# Mutating a minibinder against a DUF3617 family protein

The target is a DUF3617 family protein from Bosea sp. Root381.

Target sequence: MRALVVAALAAVSATSADALELIGQAGVLGEWELTGNLAATGARQEFGGPIVLKHTGICSADGPETRAGEIRLQLLGTSRVRATLTIDGTACTFRGRKSDAYVGMMSCYDRRDAPLRFWIK

Starting binder: SLAKKILKNAKKHAKAIQRAVKLTMEEKHLLESKAQQKLLARLFLEAAQKFLKMLEKFEKDPMFASPESQKAIKKMKKEVKKSIKILEKEVN

This is the structural model for those sequences.
């Protein structure tokens, strides 16, 4: 039995098992809802992919707003995460610790630090 | 109505401040440093104080003169003032 046919099918199917979903909140009042769909990058415990931040309209007369971005996230052991993000072209960094959610402060170029919390599903 | 929509949004804002107080009291140990904890408390305090000023303006606005609107505004003011006192303690 050659693995030729089986290997081709297995290679095609392996990509679907590496997805992670992010759901969370950003901003002083959690006014940005964060979602993301990440895939393994090939590096150990590292995932990357698109994110969307959707402003809920609280604290704003302008109402809802959506911003798009990218995240690269690395899980560090069982309880920590390090990430880089780009949101509307602005570079940000984040380090977080987990109890229920990952919690920490996000630092973006030319902006005040903001809290970020999220779950990985 | 417009008044109802504005008060509904204000109630969501008040809940967001309550969540901020919860984070300050229960999850602050996840932050990297005491300096970060105090910075976060100061940011929450600033947001709560601005919200209280907004509620004080709503309280005087004829748009919210109904007894129902006044009751809702006064309830939110009371809760935000409690949150401000908690946050002031954390900022020092």
């Amino acid at each position: 039995m050659r693995a030729l046919v089986v290997a081709a099918l297995a290679a095609v199917s392996a990509t679907s098992a590496d997805a992670l979903e992010l759901i969370g909140q950003a901003g002083v009042l959690g006014e940005w809802e964060l979602t993301g769909n990440l895939a393994a990058t090939g590096a150990r415990q590292e995932f990357g992919g698109p994110i969307v931040l959707k402003h809920t309209g609280i604290c704003s007369a302008d109402g809802p707003e959506t911003r798009a971005g990218e995240i690269r996230l690395q899980l560090l052991g069982t309880s920590r995460v390090r990430a880089t993000l780009t949101i509307d072209g602005t570079a940000c960094t984040f380090r977080g610790r987990k109890s229920d959610a990952y919690v920490g402060m996000m630092s973006c170029y030319d902006r005040r630090d903001a809290p970020l919390r999220f779950w990985i599903k | 109505s417009l008044a109802k929509k504005i008060l509904k949004n204000a109630k969501k804002h008040a809940k967001a401040i309550q969540r901020a107080v919860k984070l300050t009291m229960e999850e602050k140990h996840l932050l990297e440093s005491k300096a970060q904890q105090k910075l976060l408390a100061r940011l929450f305090l600033e947001a709560a104080q601005k919200f209280l000023k907004m509620l004080e303006k709503f309280e005087k606005d004829p748009m919210f003169a109904s007894p129902e609107s006044q009751k809702a505004i006064k309830k939110m003011k009371k809760e935000v003032k409690k949150s401000i006192k908690i946050l002031e303690k954390e900022v020092n």

All structures and outcomes here are computed predictions, untested by experiment.

## Step 1: E27Q+E32M

Binder E27, in helix 1, forms a salt bridge with target R117. Binder E32, in the following loop, lies against target R95 and pairs with its charge. Introduced into the binder, E27Q+E32M gives a predicted affinity that is severely compromised.

The variant cannot be placed reliably on the target. Both replacements are neutral, so lost charge pairing is a likely cause. The starting design remains the parent, the best design so far, on which the next mutations are made.

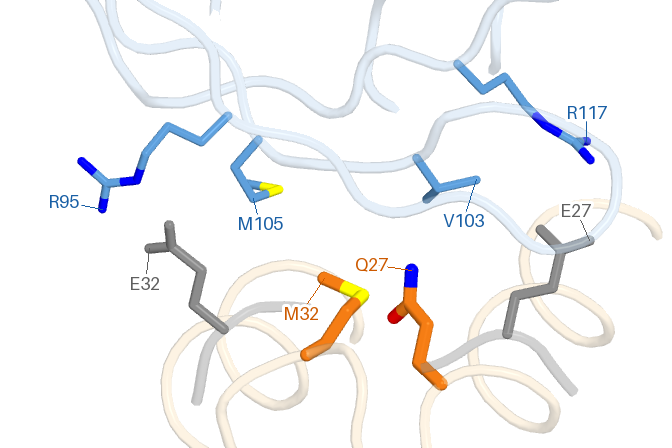
E27Q+E32M laid onto the parent's pose near target R95 and R117, with old side chains gray, new ones orange and target residues blue. These views use one predicted model apiece and draw its polar contacts as dashes; the discussion ignores those that don't recur across predictions.

## Step 2: A20Q+A47F

Binder A20 in helix 1 grazes target V28, and A47 in helix 2 grazes V28 and L29. The predicted effect of A20Q+A47F is a looser hold on the target.

Q20 meets target L29 and hydrogen-bonds to R117, while F47 covers V28 and L29. However, binder L43 shifts from target V28 to D113, and L30 leaves target R97. The added bulk may displace existing packing.

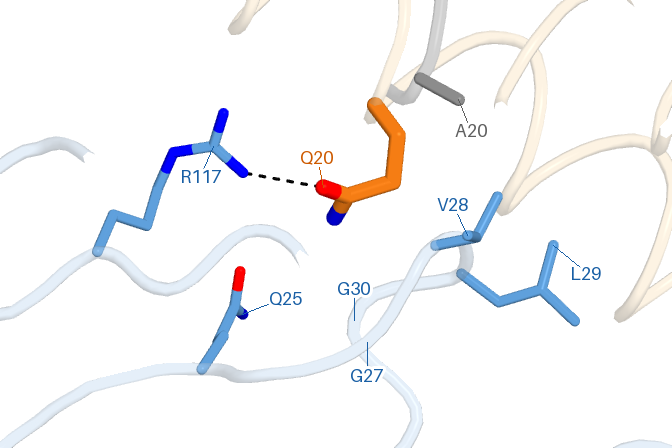
A20Q with target V28, L29 and R117.

## Step 3: E27N+E32D

These mutations replace the glutamates paired with target R117 and R95. For this binder, E27N+E32D is predicted to hinder binding greatly.

No dependable pose emerges. Asparagine removes the charge at 27, while aspartate keeps it at 32 on a shorter side chain. Reach may matter alongside charge, though either mutation could explain the loss.

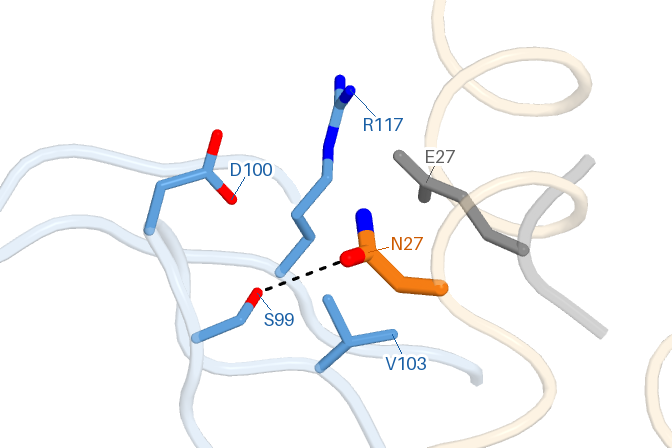
E27N with target S99, V103 and R117.

## Step 4: K12I+L30D

In helix 1, binder K12 brushes target I58, and L30 rests against target R97, S99 and V103. Predicted affinity for K12I+L30D shows a steep decline from the parent.

The binding mode becomes uncertain. L30D is the likelier cause, since it puts a short, charged group where leucine meets a valine and probably the nonpolar stem of an arginine.

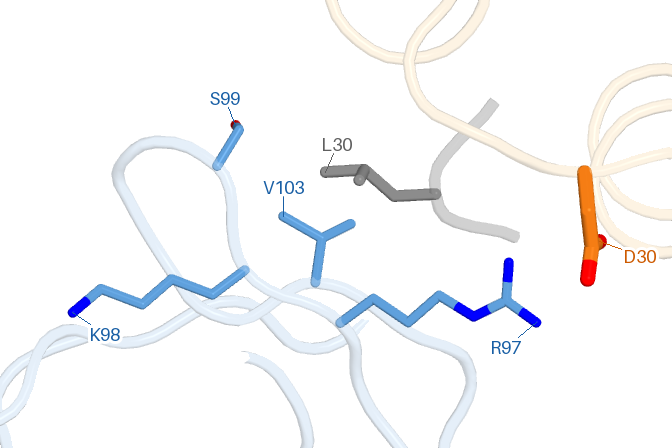
L30D laid onto the parent's pose beside target R97, S99 and V103.

## Step 5: A16L+L30M

Binder A16, in helix 1, lightly contacts target L29 and I58, while L30 occupies the patch around target V103. Against the parent, A16L+L30M is predicted to leave a poorer binder.

L16 settles against target L29, and M30 keeps the leucine's partners and adds K98. Binder E32 gains a salt bridge to target R80, but L43 loses target V28. Methionine appears to fit this patch better than aspartate, yet the new contacts bring no net benefit.

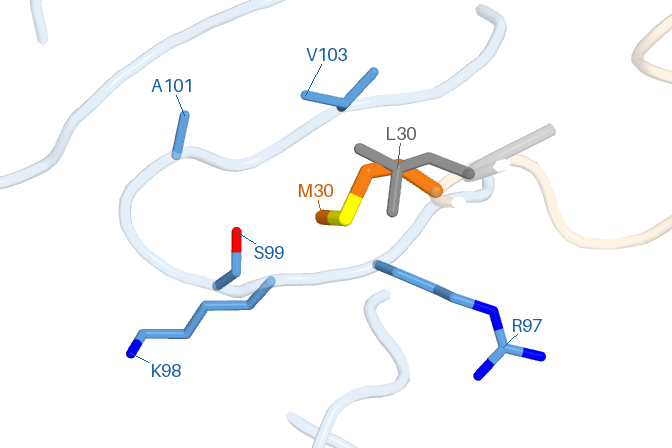
L30M with target R97, K98, S99 and V103.

## Step 6: T24Y+L43M

Binder T24, in helix 1, has no lasting target contact, and L43, in helix 2, leans on target V28. As a variant of the parent, T24Y+L43M is predicted to be a much stronger binder.

Y24 also makes no stable contact, whereas M43 spans target V28 and M105. Binder H13 gains packing with target I58, and E27 with V103. Flexible, nonpolar methionine plausibly fills the space better than leucine, although tyrosine could contribute indirectly. Both mutations are carried into the new parent.

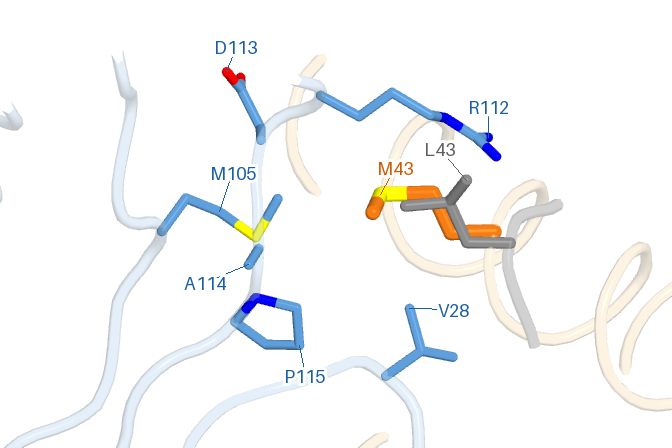
L43M with target V28, M105 and R112.

## Step 7: A20Y+L23E

In helix 1, binder A20 skims target V28 and L29, and L23 lies along target R117. Introducing A20Y+L23E gives a sharply compromised affinity in the prediction.

Y20 contacts target L29 and G30, and E23 forms a salt bridge with R117. That arginine already pairs with binder E27, so another acid may not repay the loss of leucine's nonpolar surface. Tyrosine may also be too bulky here.

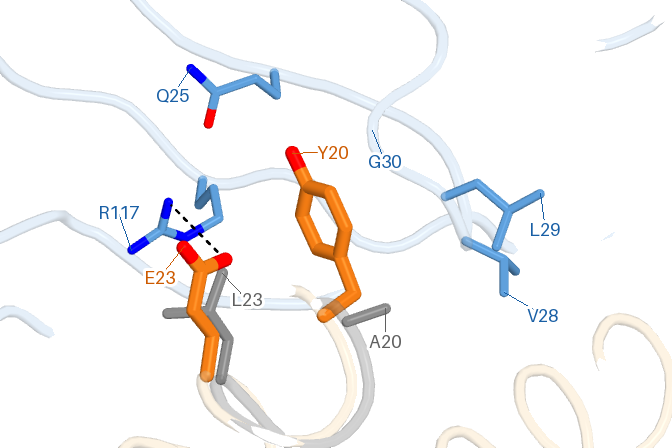
A20Y+L23E with target L29, G30 and R117.

## Step 8: L40H+E46A

In helix 2, binder L40 sits against target M105 and P115, and E46 forms a salt bridge with target R112. With L40H+E46A, the modelled hold on the target is looser.

H40 keeps both neighbours, but A46 loses the salt bridge. Binder L39 gains contact with target M105 as Q36 loses it, and L31 leaves target G104. Both the missing charge pair and a polar ring on a nonpolar patch could be costly.

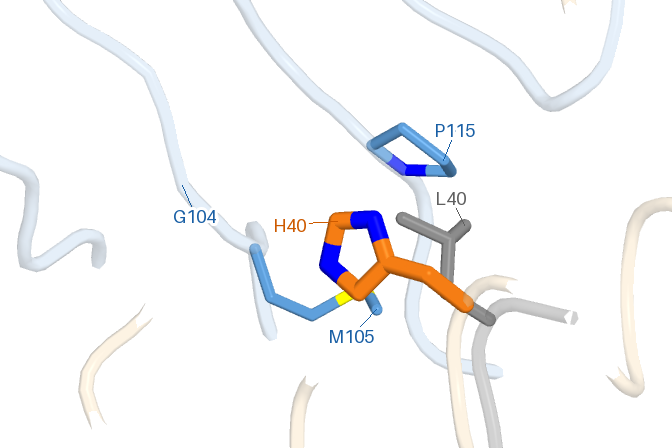
L40H with target G104, M105 and P115.

## Step 9: L23F+E32N

Binder L23 contacts target R117, and E32 lies against target R95. L23F+E32N is expected to hinder binding severely.

F23 reaches target V103 as well as R117, while N32 only brushes R95 and R97. Binder E27 loses both its V103 contact and its R117 salt bridge, and hydrogen-bonds to target S99 instead. The ring seems to push E27 aside, so both target arginines may lose an acidic partner.

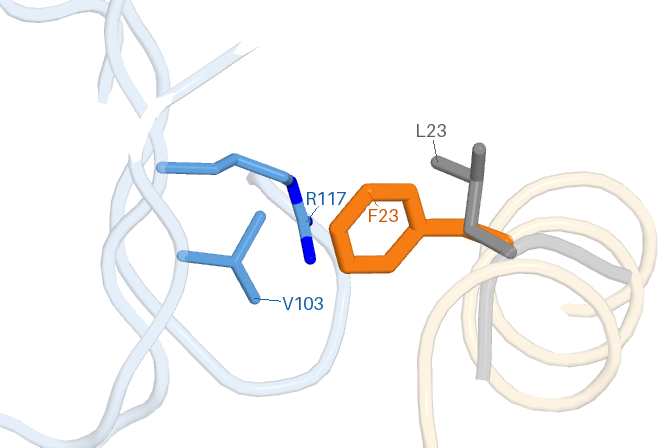
L23F with target V103 and R117.

## Step 10: E32D+L40V

These mutations shorten binder E32, which contacts target R95, and L40, which contacts target M105 and P115. Computed affinity for E32D+L40V declines far below the parent's.

D32 hardly reaches R95. V40 keeps M105 but loses P115, which binder F44 now contacts. Since charge and nonpolar character are preserved, side-chain length probably matters at one or both positions.

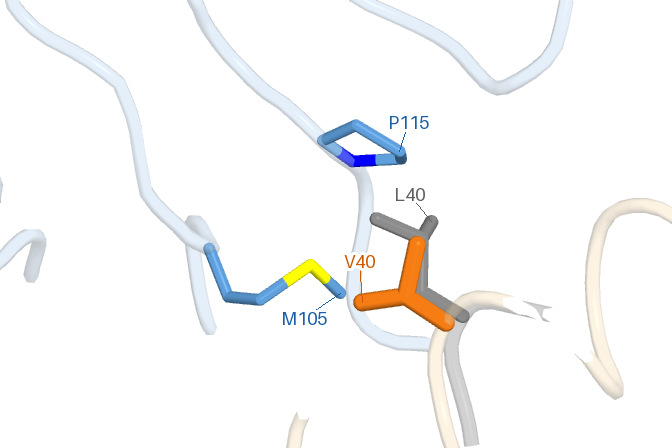
L40V with target M105 and P115.

## Step 11: H13L+M43F

Binder H13, in helix 1, rests on target L29, I58 and C59, while M43 spans target V28 and M105. Against the parent, H13L+M43F is predicted to make a far poorer binder.

L13 keeps the same partners, and F43 adds target R112 and D113 to its own. The contacts do not explain the loss, although a rigid ring may fit less comfortably than methionine.

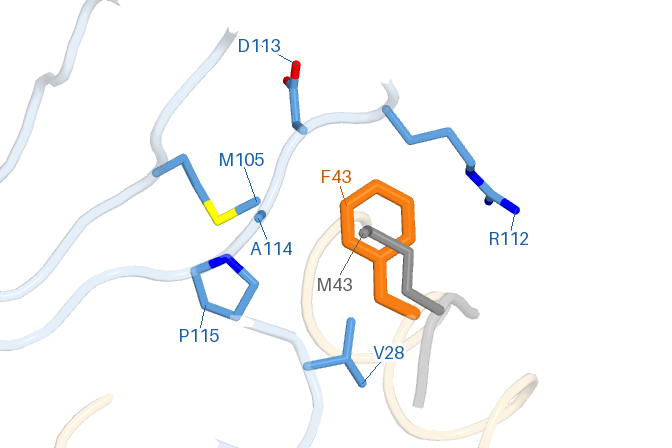
M43F with target V28, M105, R112 and D113.

## Step 12: L30K+A47M

In this parent, binder L30 contacts target R97, K98, S99 and V103, and A47 just reaches target V28 and L29. The L30K+A47M variant is modelled as a much weaker binder.

Its placement on the target is unreliable. Lysine brings a positive charge next to target R97 and K98, making repulsion plausible. Since the aspartate variant also fared badly, this site may disfavor either charge.

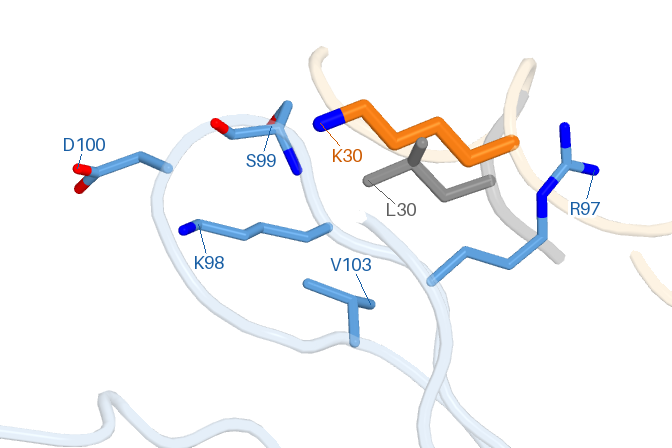
L30K laid onto the parent's pose beside target R97, K98 and V103.

## Step 13: L30T+E32L

Binder L30 covers the patch around target V103, and E32 meets target R95. Introduced together, L30T+E32L gives a predicted affinity that is heavily compromised.

The prediction settles on no trustworthy pose. Threonine offers less nonpolar surface than leucine at 30, and leucine at 32 cannot complement an arginine's charge. Either could loosen this part of the interface.

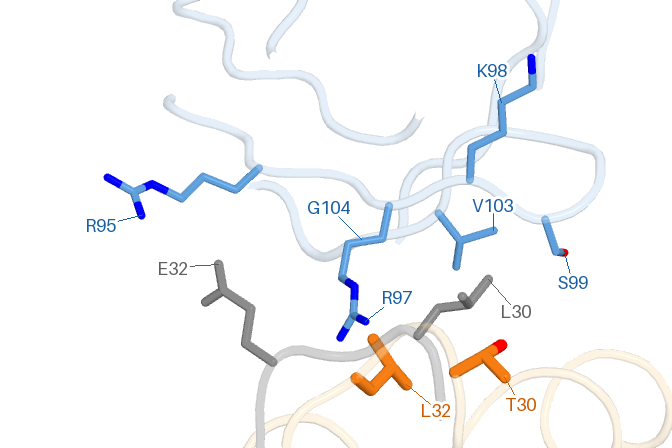
L30T+E32L laid onto the parent's pose near target R95, R97 and V103.

## Step 14: L23A+L30F

Binder L23 lies along target R117, and L30 against target R97, K98, S99 and V103. The expected effect of L23A+L30F is a far looser hold.

A23 has no persistent contact, and F30 loses V103 while keeping its other neighbours. Alanine is apparently too small, and the result at 30 suggests that shape matters as well as hydrophobicity.

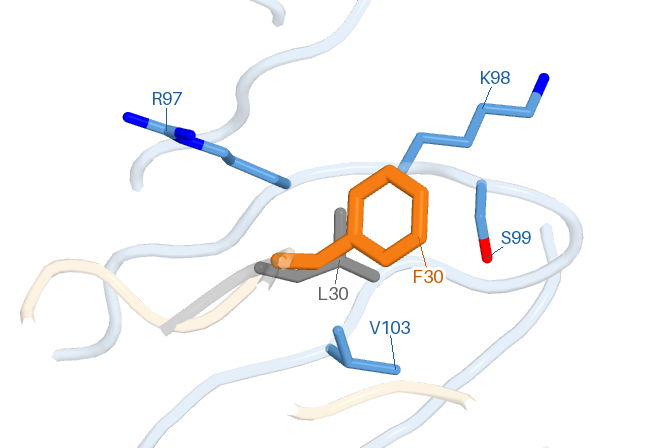
L30F with target R97, K98, S99 and V103.

## Step 15: A16G+L23N

Binder A16 grazes target L29, and L23 contacts target R117. For this binder, A16G+L23N is predicted to hinder binding.

Both contacts persist, so they offer little explanation. Glycine tends to destabilize helices, and asparagine is more polar and less helix-friendly than leucine, so helix 1 itself may suffer.

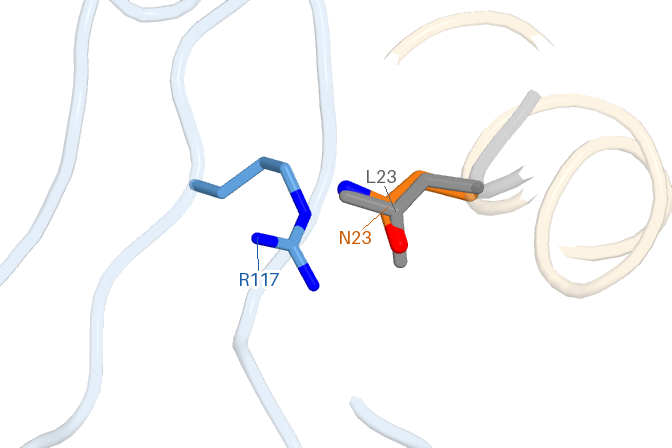
L23N with target R117.

## Step 16: L23F+E32S

The residues replaced are binder L23, beside target R117, and E32, beside target R95. Predicted affinity for L23F+E32S falls well below the parent's.

S32 makes no lasting contact. As in step 9, F23 meets target V103 and R117, and binder E27 gives up both for a hydrogen bond to target S99. The repeat points to phenylalanine as the cause of this rearrangement, though its cost cannot be separated from that of losing E32.

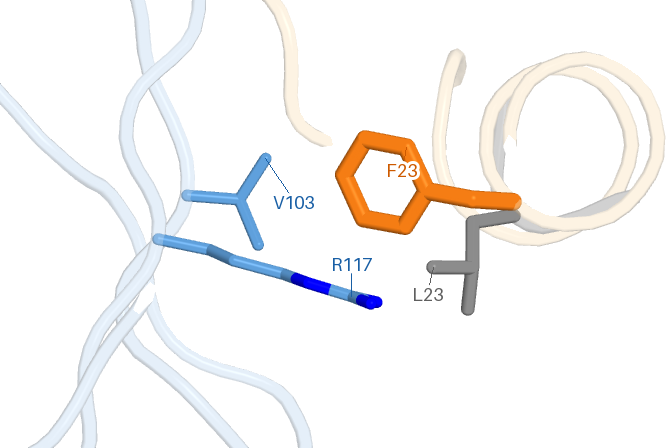
L23F with target V103 and R117.

## Step 17: L31H+L39F

Binder L31, in the loop, lies over target G104, while L39, in helix 2, lightly touches target M105 and D113. Relative to the parent, L31H+L39F is predicted to yield a poorer binder.

H31 stays on G104, and F39 contacts its neighbours more fully. Nothing visibly lost accounts for the decline, but the flat surface at a glycine may suit leucine better than polar histidine.

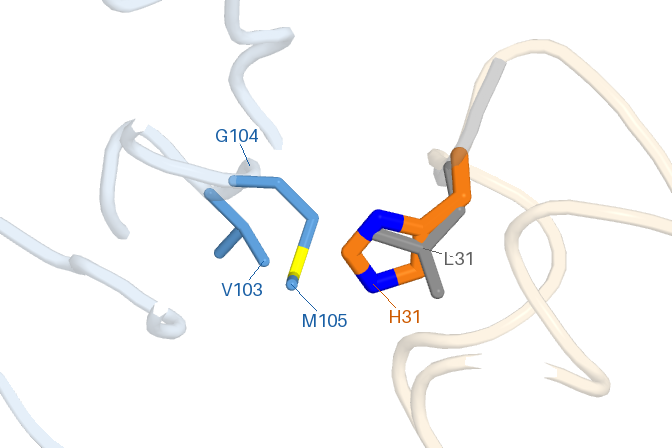
L31H with target V103, G104 and M105.

## Step 18: N9E+E32D

Binder N9, in helix 1, has no regular target contact, while E32 rests against target R95. As a variant of the parent, N9E+E32D is predicted to bind far more weakly.

No reliable pose is found. E32D has now accompanied three different mutations, always with a large loss. This suggests that aspartate is too short here, although an indirect effect of N9E remains possible.

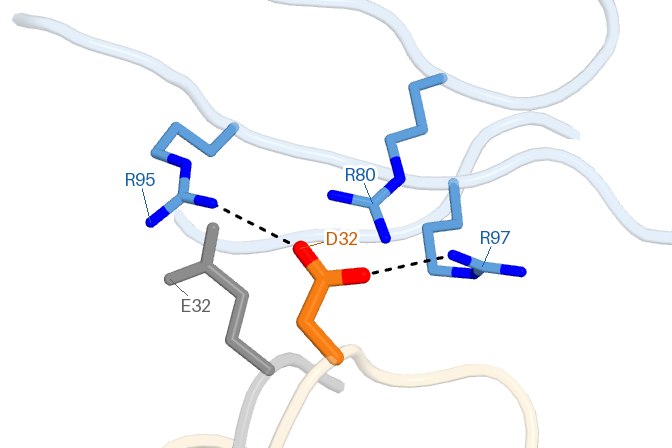
E32D with target R80, R95 and R97.

## Step 19: F44I+A47E

In helix 2, binder F44 contacts target V28, and A47 only skims V28 and L29. Introduced into the binder, F44I+A47E gives a predicted affinity that is improved.

I44 keeps V28, and E47 now lies against both V28 and L29, presumably through its nonpolar stem. Phenylalanine at 47 also reached them in step 2 without a net gain, so contact alone seems insufficient. The smaller I44 may make room for a flexible neighbour, but neither mutation is tested alone. Both are carried forward.

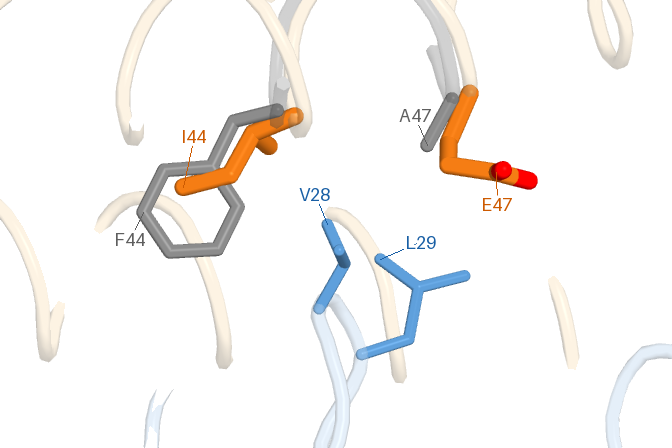
F44I+A47E with target V28 and L29.

## The final design

The best design is that of step 19, carrying T24Y+L43M+F44I+A47E. Its modelled interface is confident, and it is predicted to bind much better than the starting design.

Final binder: SLAKKILKNAKKHAKAIQRAVKLYMEEKHLLESKAQQKLLARMILEEAQKFLKMLEKFEKDPMFASPESQKAIKKMKKEVKKSIKILEKEVN

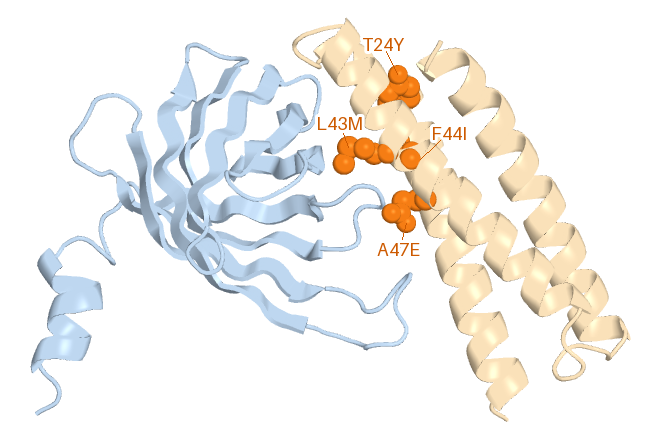
The final complex, with the target pale blue, the binder pale orange and side chains that differ from the start as orange spheres.

## What this target wants from a binder

Because the mutations come in pairs, preferences at single positions are inferences. The predictions favor long acidic side chains facing the target's arginines: binder E27 with R117, E32 with R95 and E46 with R112. Every variant that shortens or neutralizes E27 or E32 fares much worse.

Between these charge pairs, they favor medium-sized aliphatic residues. Binder L23 lies along target R117, L31 over G104, and L40 against M105 and P115. Binder L30 fits against target R97, S99 and V103, and its backbone, like that of binder H29, hydrogen-bonds to R97. No tested replacement of these leucines comes with a gain.

The predicted gains involve the area around target V28 and L29, where the favored combination is flexible M43, compact I44 and long E47. Binder Y24 accompanies them without a direct contact, and H13 holds the edge at target C59.

The predictions argue against either charge at binder position 30, shorter side chains at 32 and 40, and added bulk at 20 or aromatic rings at 23, 30 and 43. Above all, they favor new contacts that leave the existing salt bridges and close packing intact.